Interviewer: The target is a dinitrogenase iron-molybdenum cofactor biosynthesis domain-containing protein from Methanobacteriales, and the binder is a 91-residue minibinder.

Target: MTIIGIPTLDKRGLLADISMHFGKTPYFTLIKYEDNEIKDIEVIEIFGKHSGGSKTPAEIIMNSKADILICGNLGSKAVSMLSDGEMEIFSGASGKVKDVLKEWKVGNLTVADENSCNENDC

Starting design: NLHISKEELKILVDELEDFAEKAVEADDSKMLSRGLKFYANIAEKSGSAAVAELYHLLFKAYGMSFGEKSPEFKKAFDEFEAKKDKIVAAQ

The two are predicted to dock like this:
Amino acid sequence: MTIIGIPTLDKRGLLADISMHFGKTPYFTLIKYEDNEIKDIEVIEIFGKHSGGSKTPAEIIMNSKADILICGNLGSKAVSMLSDGEMEIFSGASGKVKDVLKEWKVGNLTVADENSCNENDC
Amino acid sequence: NLHISKEELKILVDELEDFAEKAVEADDSKMLSRGLKFYANIAEKSGSAAVAELYHLLFKAYGMSFGEKSPEFKKAFDEFEAKKDKIVAAQ
């Protein structure tokens, strides 16, 4: 089973819009894959409920057991931190979760590295 | 069990997804709830755990935001979940 995490702007599941700002994302949408099929989908709210303090999106996704992160842009510092956790990272995504998953399956997304984003607000 | 080919199942899924997308884009929880009941009945009559699990997953995946703001959708979804569980257990 493979778990894919995607930063999203809302809770619309497969129709949720990708958040282009990883560090400011209000949600992560998690997709569980098994045998090349989606088996489940869940949403994590970043800024809701009393969680005992503010955890960063990076801390939350590292603790989510996601094996893969697909995002639009991601800063080199975040890539470095997340890559130490054995998470595979893809960048260059945009649009809706369902479309991003299709692009990932056909190999149209770029594997992220420390040089994948030139802006600080990734 | 229902004898649905892989190609026939793909067509049925494509139709469900097209329907669900239109309902969600229109923010029409009543439309989505009626469609859910329609596809749930198909899954129940099929007796197929695979069909029931797939339809239940798709309505979860497309309807997530309605569960908190539409008691009608939540009720229909929970009823389908119970039917799906019975079909799965009967296998």
């Amino acid at each position: 089973m493979t778990i894919i995490g995607i930063p999203t702007l809302d809770k619309r599941g497969l129709l949720a819009d990708i958040s282009m700002h990883f560090g400011k994302t209000p949600y992560f949408t998690l997709i569980k894959y098994e045998d090349n099929e989606i088996k489940d989908i869940e949403v994590i709210e970043i800024f809701g409920k009393h969680s005992g303090g503010s955890k960063t999106p990076a801390e939350i996704i590292m603790n989510s057991k996601a094996d893969i992160l697909i995002c639009g842009n991601l800063g080199s510092k975040a890539v470095s931190m997340l890559s130490d956790g054995e998470m595979e990272i893809f960048s260059g995504a945009s649009g809706k979760v369902k479309d991003v998953l299709k692009e990932w399956k056909v190999g149209n997304l770029t594997v992220a590295d420390e040089n994948s984003c030139n802006e600080n607000d990734c | 069990n229902l004898h649905i080919s892989k190609e026939e199942l793909k067509i049925l899924v494509d139709e469900l997804e097209d329907f669900a997308e239109k309902a969600v884009e229109a923010d029409d929880s009543k439309m989505l709830s009626r469609g859910l009941k329609f596809y749930a009945n198909i899954a129940e009559k099929s007796g197929s755990a695979a069909v029931a699990e797939l339809y239940h997953l798709l309505f979860k995946a497309y309807g997530m935001s309605f569960g908190e703001k539409s008691p009608e959708f939540k009720k229909a979804f929970d009823e389908f979940e119970a039917k799906k569980d019975k079909i799965v257990a009967a296998q």

How does the binder sit?

Designer: Its third helix lies along the target's Ile38 to Val43 strand and Lys11 to Leu15 loop. Binder residues Leu57, Ala61, Tyr62 and Met64 supply packing, while Lys60 and Glu68 pair with the target's Asp40 and Lys11. From the first helix, Glu21 and Val24 meet the target's Leu15, and Glu21 also pairs with its Lys98. All structures and outcomes here are computed, with no experimental test.

Interviewer: What's the binding verdict on Y62K?

Designer: Unfavorable: weaker predicted binding. The binder's Tyr62 rests against the target's Leu14 and Leu15 and hydrogen-bonds to its Lys98. With lysine, the binder cannot be placed reliably. Losing the ring and putting a positive charge near Lys98 probably both hurt.

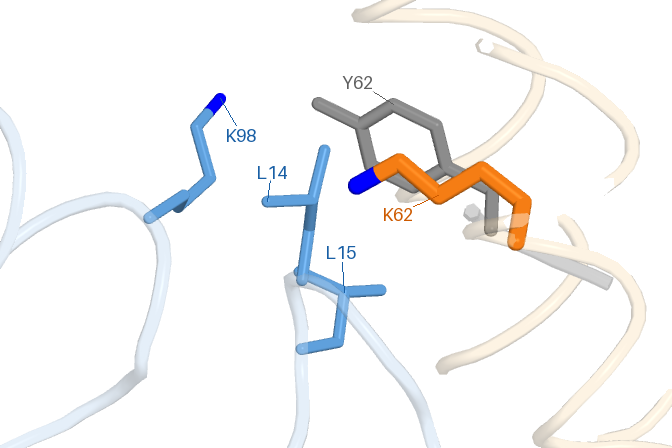
Y62K (old side chain gray, new orange, target blue) is laid onto the parent's pose beside target Leu14, Leu15 and Lys98. Each close-up shows one of several predicted models, with close polar atoms joined by dashes; the description keeps to bonds found in a majority of the models.

Interviewer: Would L57F likely compromise the binder's hold?

Designer: Yes, likely compromising it. The binder's Leu57 lies against the target's Ile38, Lys39 and Asp40. Phenylalanine leaves the pose uncertain, perhaps because its ring is too bulky there.

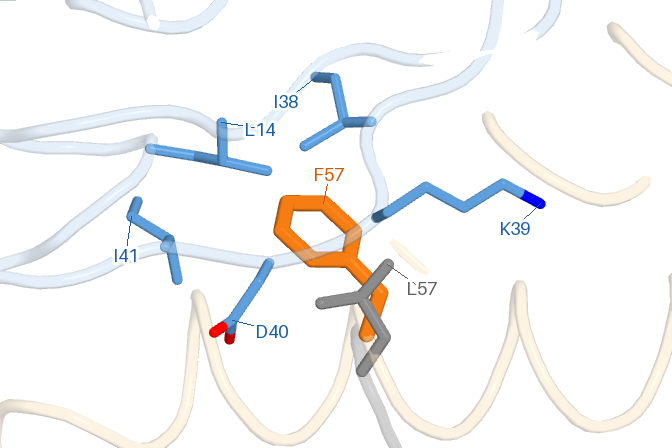
L57F is shown with target Leu14 and Ile38 to Ile41.

Interviewer: Does L57H improve binding, or is it a liability?

Designer: It's a predicted liability. No dependable pose emerges, and a rigid, polar ring seems a poor substitute for leucine against that strand.

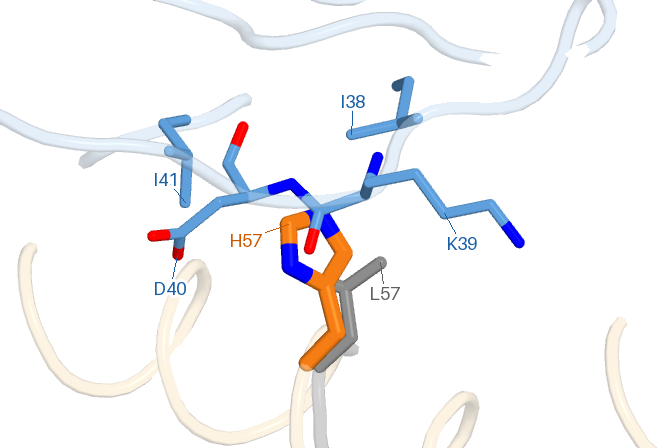
L57H is laid onto the parent's pose beside target Ile38 to Ile41.

Interviewer: Does L57V retain, exceed or fall short of the parent's binding?

Designer: It far exceeds it in the predictions, and becomes the parent. Valine touches the same three target residues, while the binder's Glu68 loses its salt bridge to target Lys11. Those contacts don't explain the gain, but a shorter side chain may let the helix settle better.

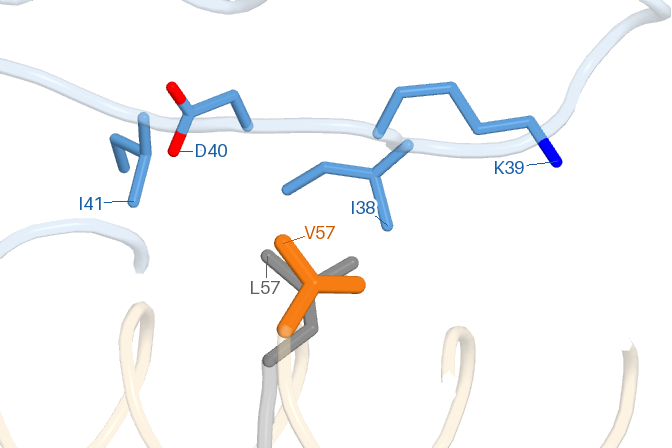
L57V is shown with target Ile38 to Ile41.

Interviewer: With E25D and M64L together, does binding drop?

Designer: Yes, predicted binding drops sharply. The binder's Met64 spans the target's Gly13, Ile41, Glu42 and Val43, whereas leucine keeps only Ile41. Binder Glu25 grazes target Arg12, Leu15 and Lys96, and aspartate grazes just Leu15. The Glu68 bridge returns, but the lost packing may outweigh it. Neither mutation can be blamed alone.

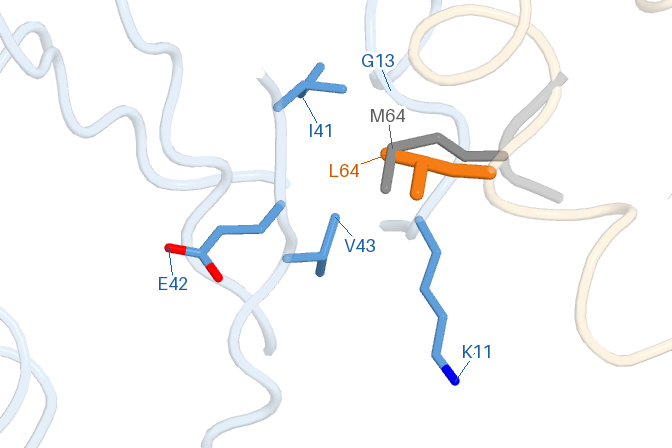
M64L is shown with target Lys11, Gly13 and Ile41 to Val43.

Interviewer: Does binding get worse or better with M64I?

Designer: Most likely neither, so the parent stays. Isoleucine keeps the target's Ile41 and Val43 but loses Gly13 and Glu42. The binder regains the Glu68 bridge, while its Lys60 loses a hydrogen bond to the backbone of target Ile41. These changes may roughly cancel.

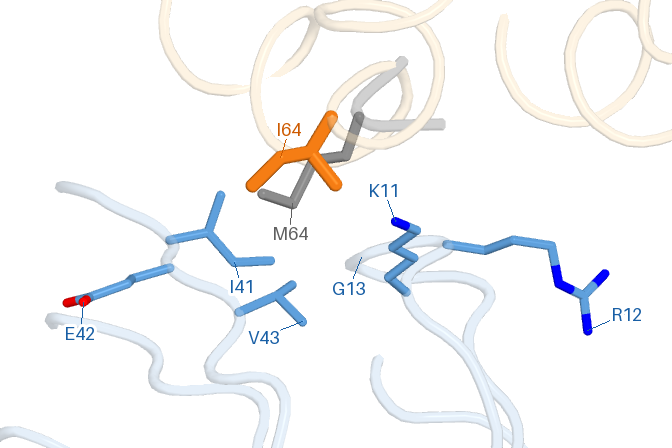
M64I is shown with target Lys11 to Gly13 and Ile41 to Val43.

Interviewer: What's the verdict on E25K?

Designer: Unfavorable: weaker modelled binding. Lysine loses glutamate's faint contacts and makes no lasting ones. With the target's Arg12 and Lys96 nearby, charge repulsion is a plausible cause.

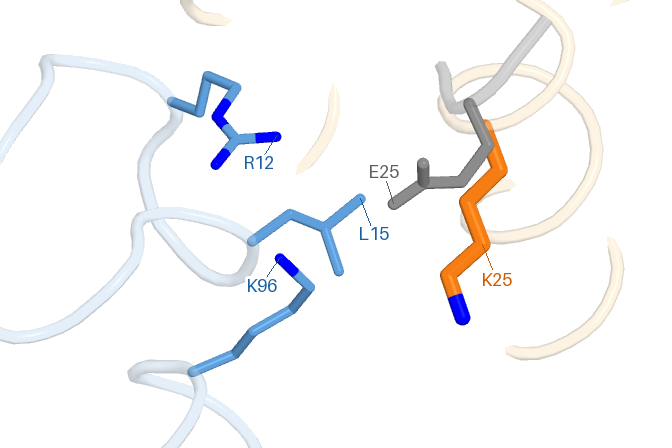
E25K is shown with target Arg12, Leu15 and Lys96.

Interviewer: Would S65D likely compromise the hold?

Designer: Unlikely; the hold is predicted to tighten, and this becomes the parent. Like serine, aspartate sits against the target's Arg12. The binder's Glu68 bridges to target Lys11 again, though Met64 loses touch with target Glu42. Negative charge probably suits this basic loop.

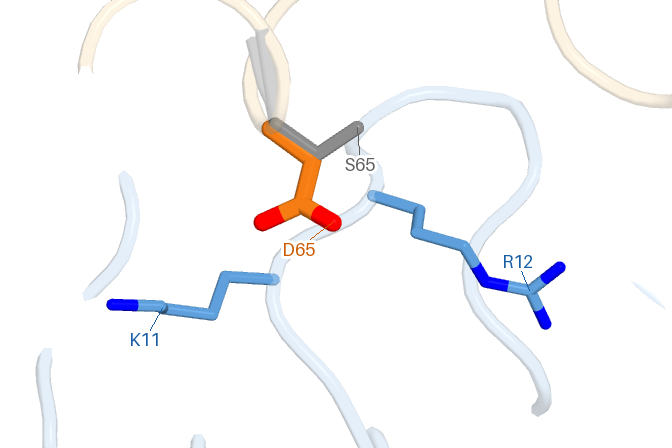
S65D is shown with target Lys11 and Arg12.

Interviewer: Is D65E an improvement or a liability?

Designer: Neither; it's predicted to be neutral, so Asp65 stays. Glutamate reaches the target's Lys11 as well as Arg12, suggesting that charge matters more here than length.

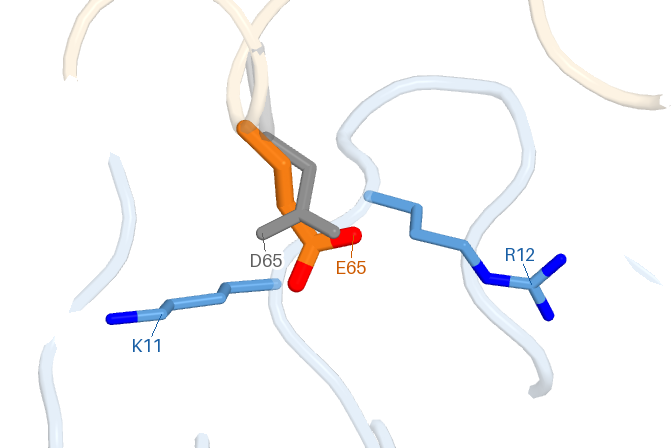
D65E is shown with target Lys11 and Arg12.

Interviewer: How does a design with V24A and K60A compare with the parent?

Designer: Its predicted binding falls far short. The binder's Val24 covers target Leu15, while Lys60 pairs with target Asp40 and both touches and hydrogen-bonds to Ile41. With two alanines, the pose becomes uncertain. Either loss could be responsible, or both.

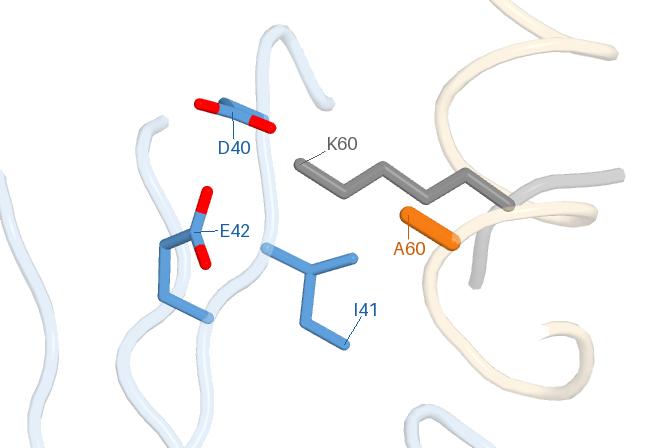
K60A is laid onto the parent's pose beside target Asp40, Ile41 and Glu42.

Interviewer: Judge L58W with D65E: does binding drop?

Designer: Yes, steeply, in the predictions. The binder's Leu58 only brushes target Ile38, while tryptophan presses against both Leu14 and Ile38. However, Glu65 now just skims target Lys11 and Arg12, and Met64 loses target Gly13. Since D65E alone is neutral, tryptophan is the likelier cause, perhaps wedging the helix away from the loop.

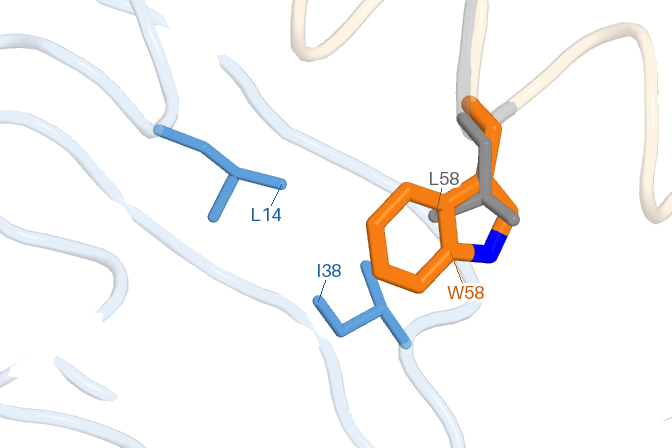
L58W is shown with target Leu14 and Ile38.

Interviewer: Is binding worse or better with E68Q?

Designer: Worse, most likely. The salt bridge to the target's Lys11 fades to a glancing contact. Glutamine is similar in size but uncharged, which points to the charge as the useful feature.

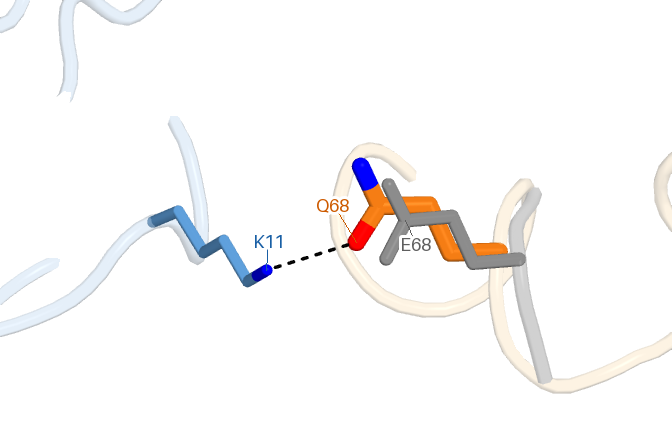
E68Q is shown with target Lys11.

Interviewer: And the verdict on A61L?

Designer: Very unfavorable: much weaker predicted binding. The binder's Ala61 nestles against the target's Leu14 and Ile41, with a backbone-to-backbone hydrogen bond to Leu14. Leucine yields no trustworthy pose, probably because that close approach leaves little room.

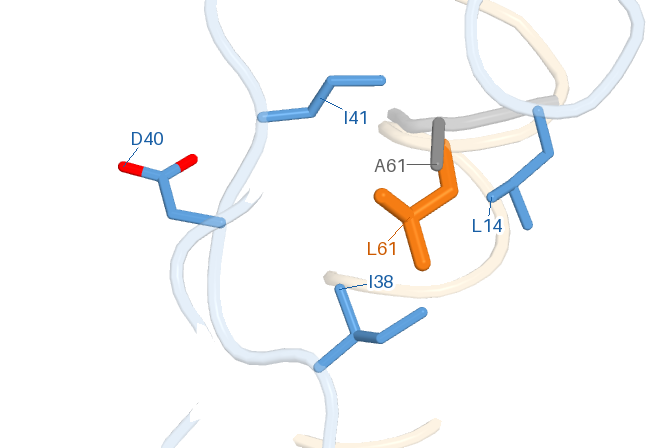
A61L is shown with target Leu14, Ile38, Asp40 and Ile41.

Interviewer: Would K37R with G67L compromise the hold?

Designer: Unlikely; the modelled hold tightens, making this the parent. Neither binder position touches the target consistently, before or after, so contacts don't explain it. Replacing glycine might steady the third helix, but neither mutation can be credited separately.

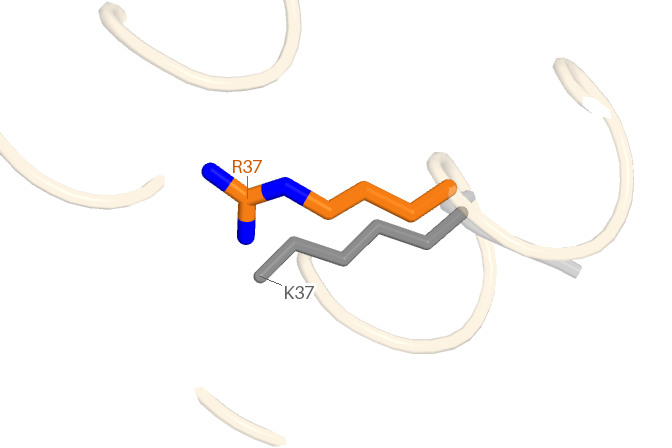
K37R is shown, with no target residue close enough to draw.

Interviewer: Does A50K improve binding, or is it a liability?

Designer: Neither, by prediction, and it isn't kept. Alanine has no lasting target contact, while lysine forms a salt bridge with the target's Glu37. An exposed charge pair may gain little over contact with water.

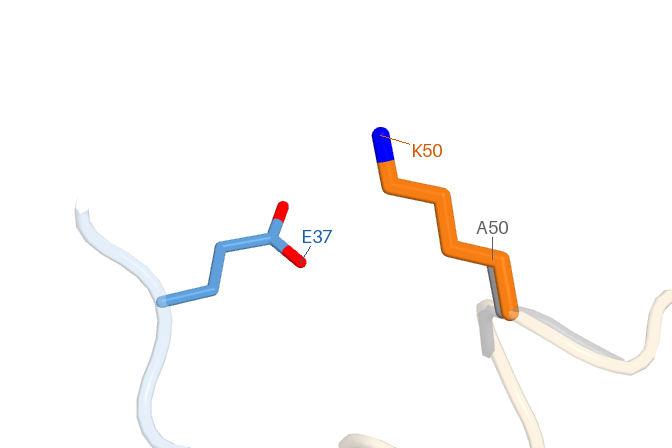
A50K is shown with target Glu37.

Interviewer: Does A61Q retain, exceed or fall short of the parent's binding?

Designer: It's predicted to fall far short. Alanine's snug fit against target Leu14 and Ile41 gives way to an uncertain pose. With leucine also faring badly, size looks like the problem.

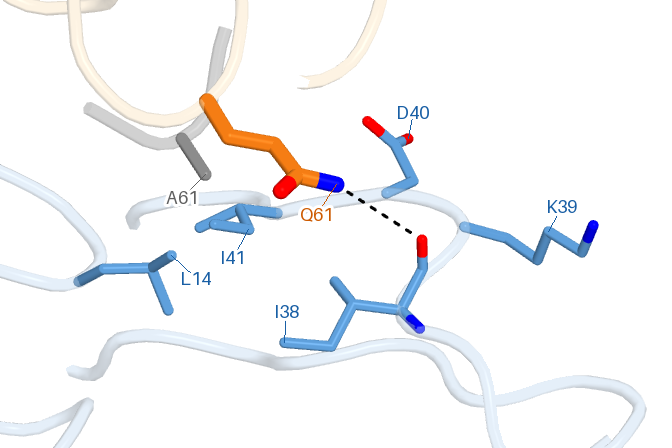
A61Q is shown with target Leu14 and Ile38 to Ile41.

Interviewer: Which design is best overall?

Designer: The one carrying K37R, L57V, S65D and G67L. Its interface is modelled with confidence, and its predicted binding is far better than the starting design's.

Final design: NLHISKEELKILVDELEDFAEKAVEADDSKMLSRGLRFYANIAEKSGSAAVAELYHVLFKAYGMDFLEKSPEFKKAFDEFEAKKDKIVAAQ

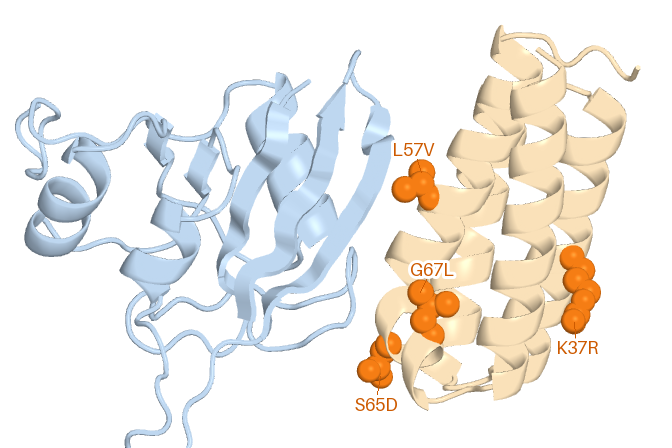
The final complex has the target in pale blue, the binder in pale orange and side chains that differ from the start as orange spheres.

Interviewer: What does this target want from a binder?

Designer: The predictions favor a helix lying close against the target's strand and loop. On the binder, that means compact valine at 57, tiny alanine at 61, tyrosine at 62 over target Leu14 and Leu15, and methionine or isoleucine at 64, reaching target Ile41 and Val43.

Around that core, they favor acidic residues at binder positions 65 and 68, facing the target's Arg12 and Lys11. The best design also keeps Lys60, now paired with target Asp40 and Glu42, Val24 against target Leu15, and Glu21 bridging to target Lys98, though their individual contributions aren't isolated.

They disfavor rings at binder position 57, larger side chains at 61, lysine at 25 or 62, and probably tryptophan at 58. Close fit and matching charge appear to matter more than extra contacts.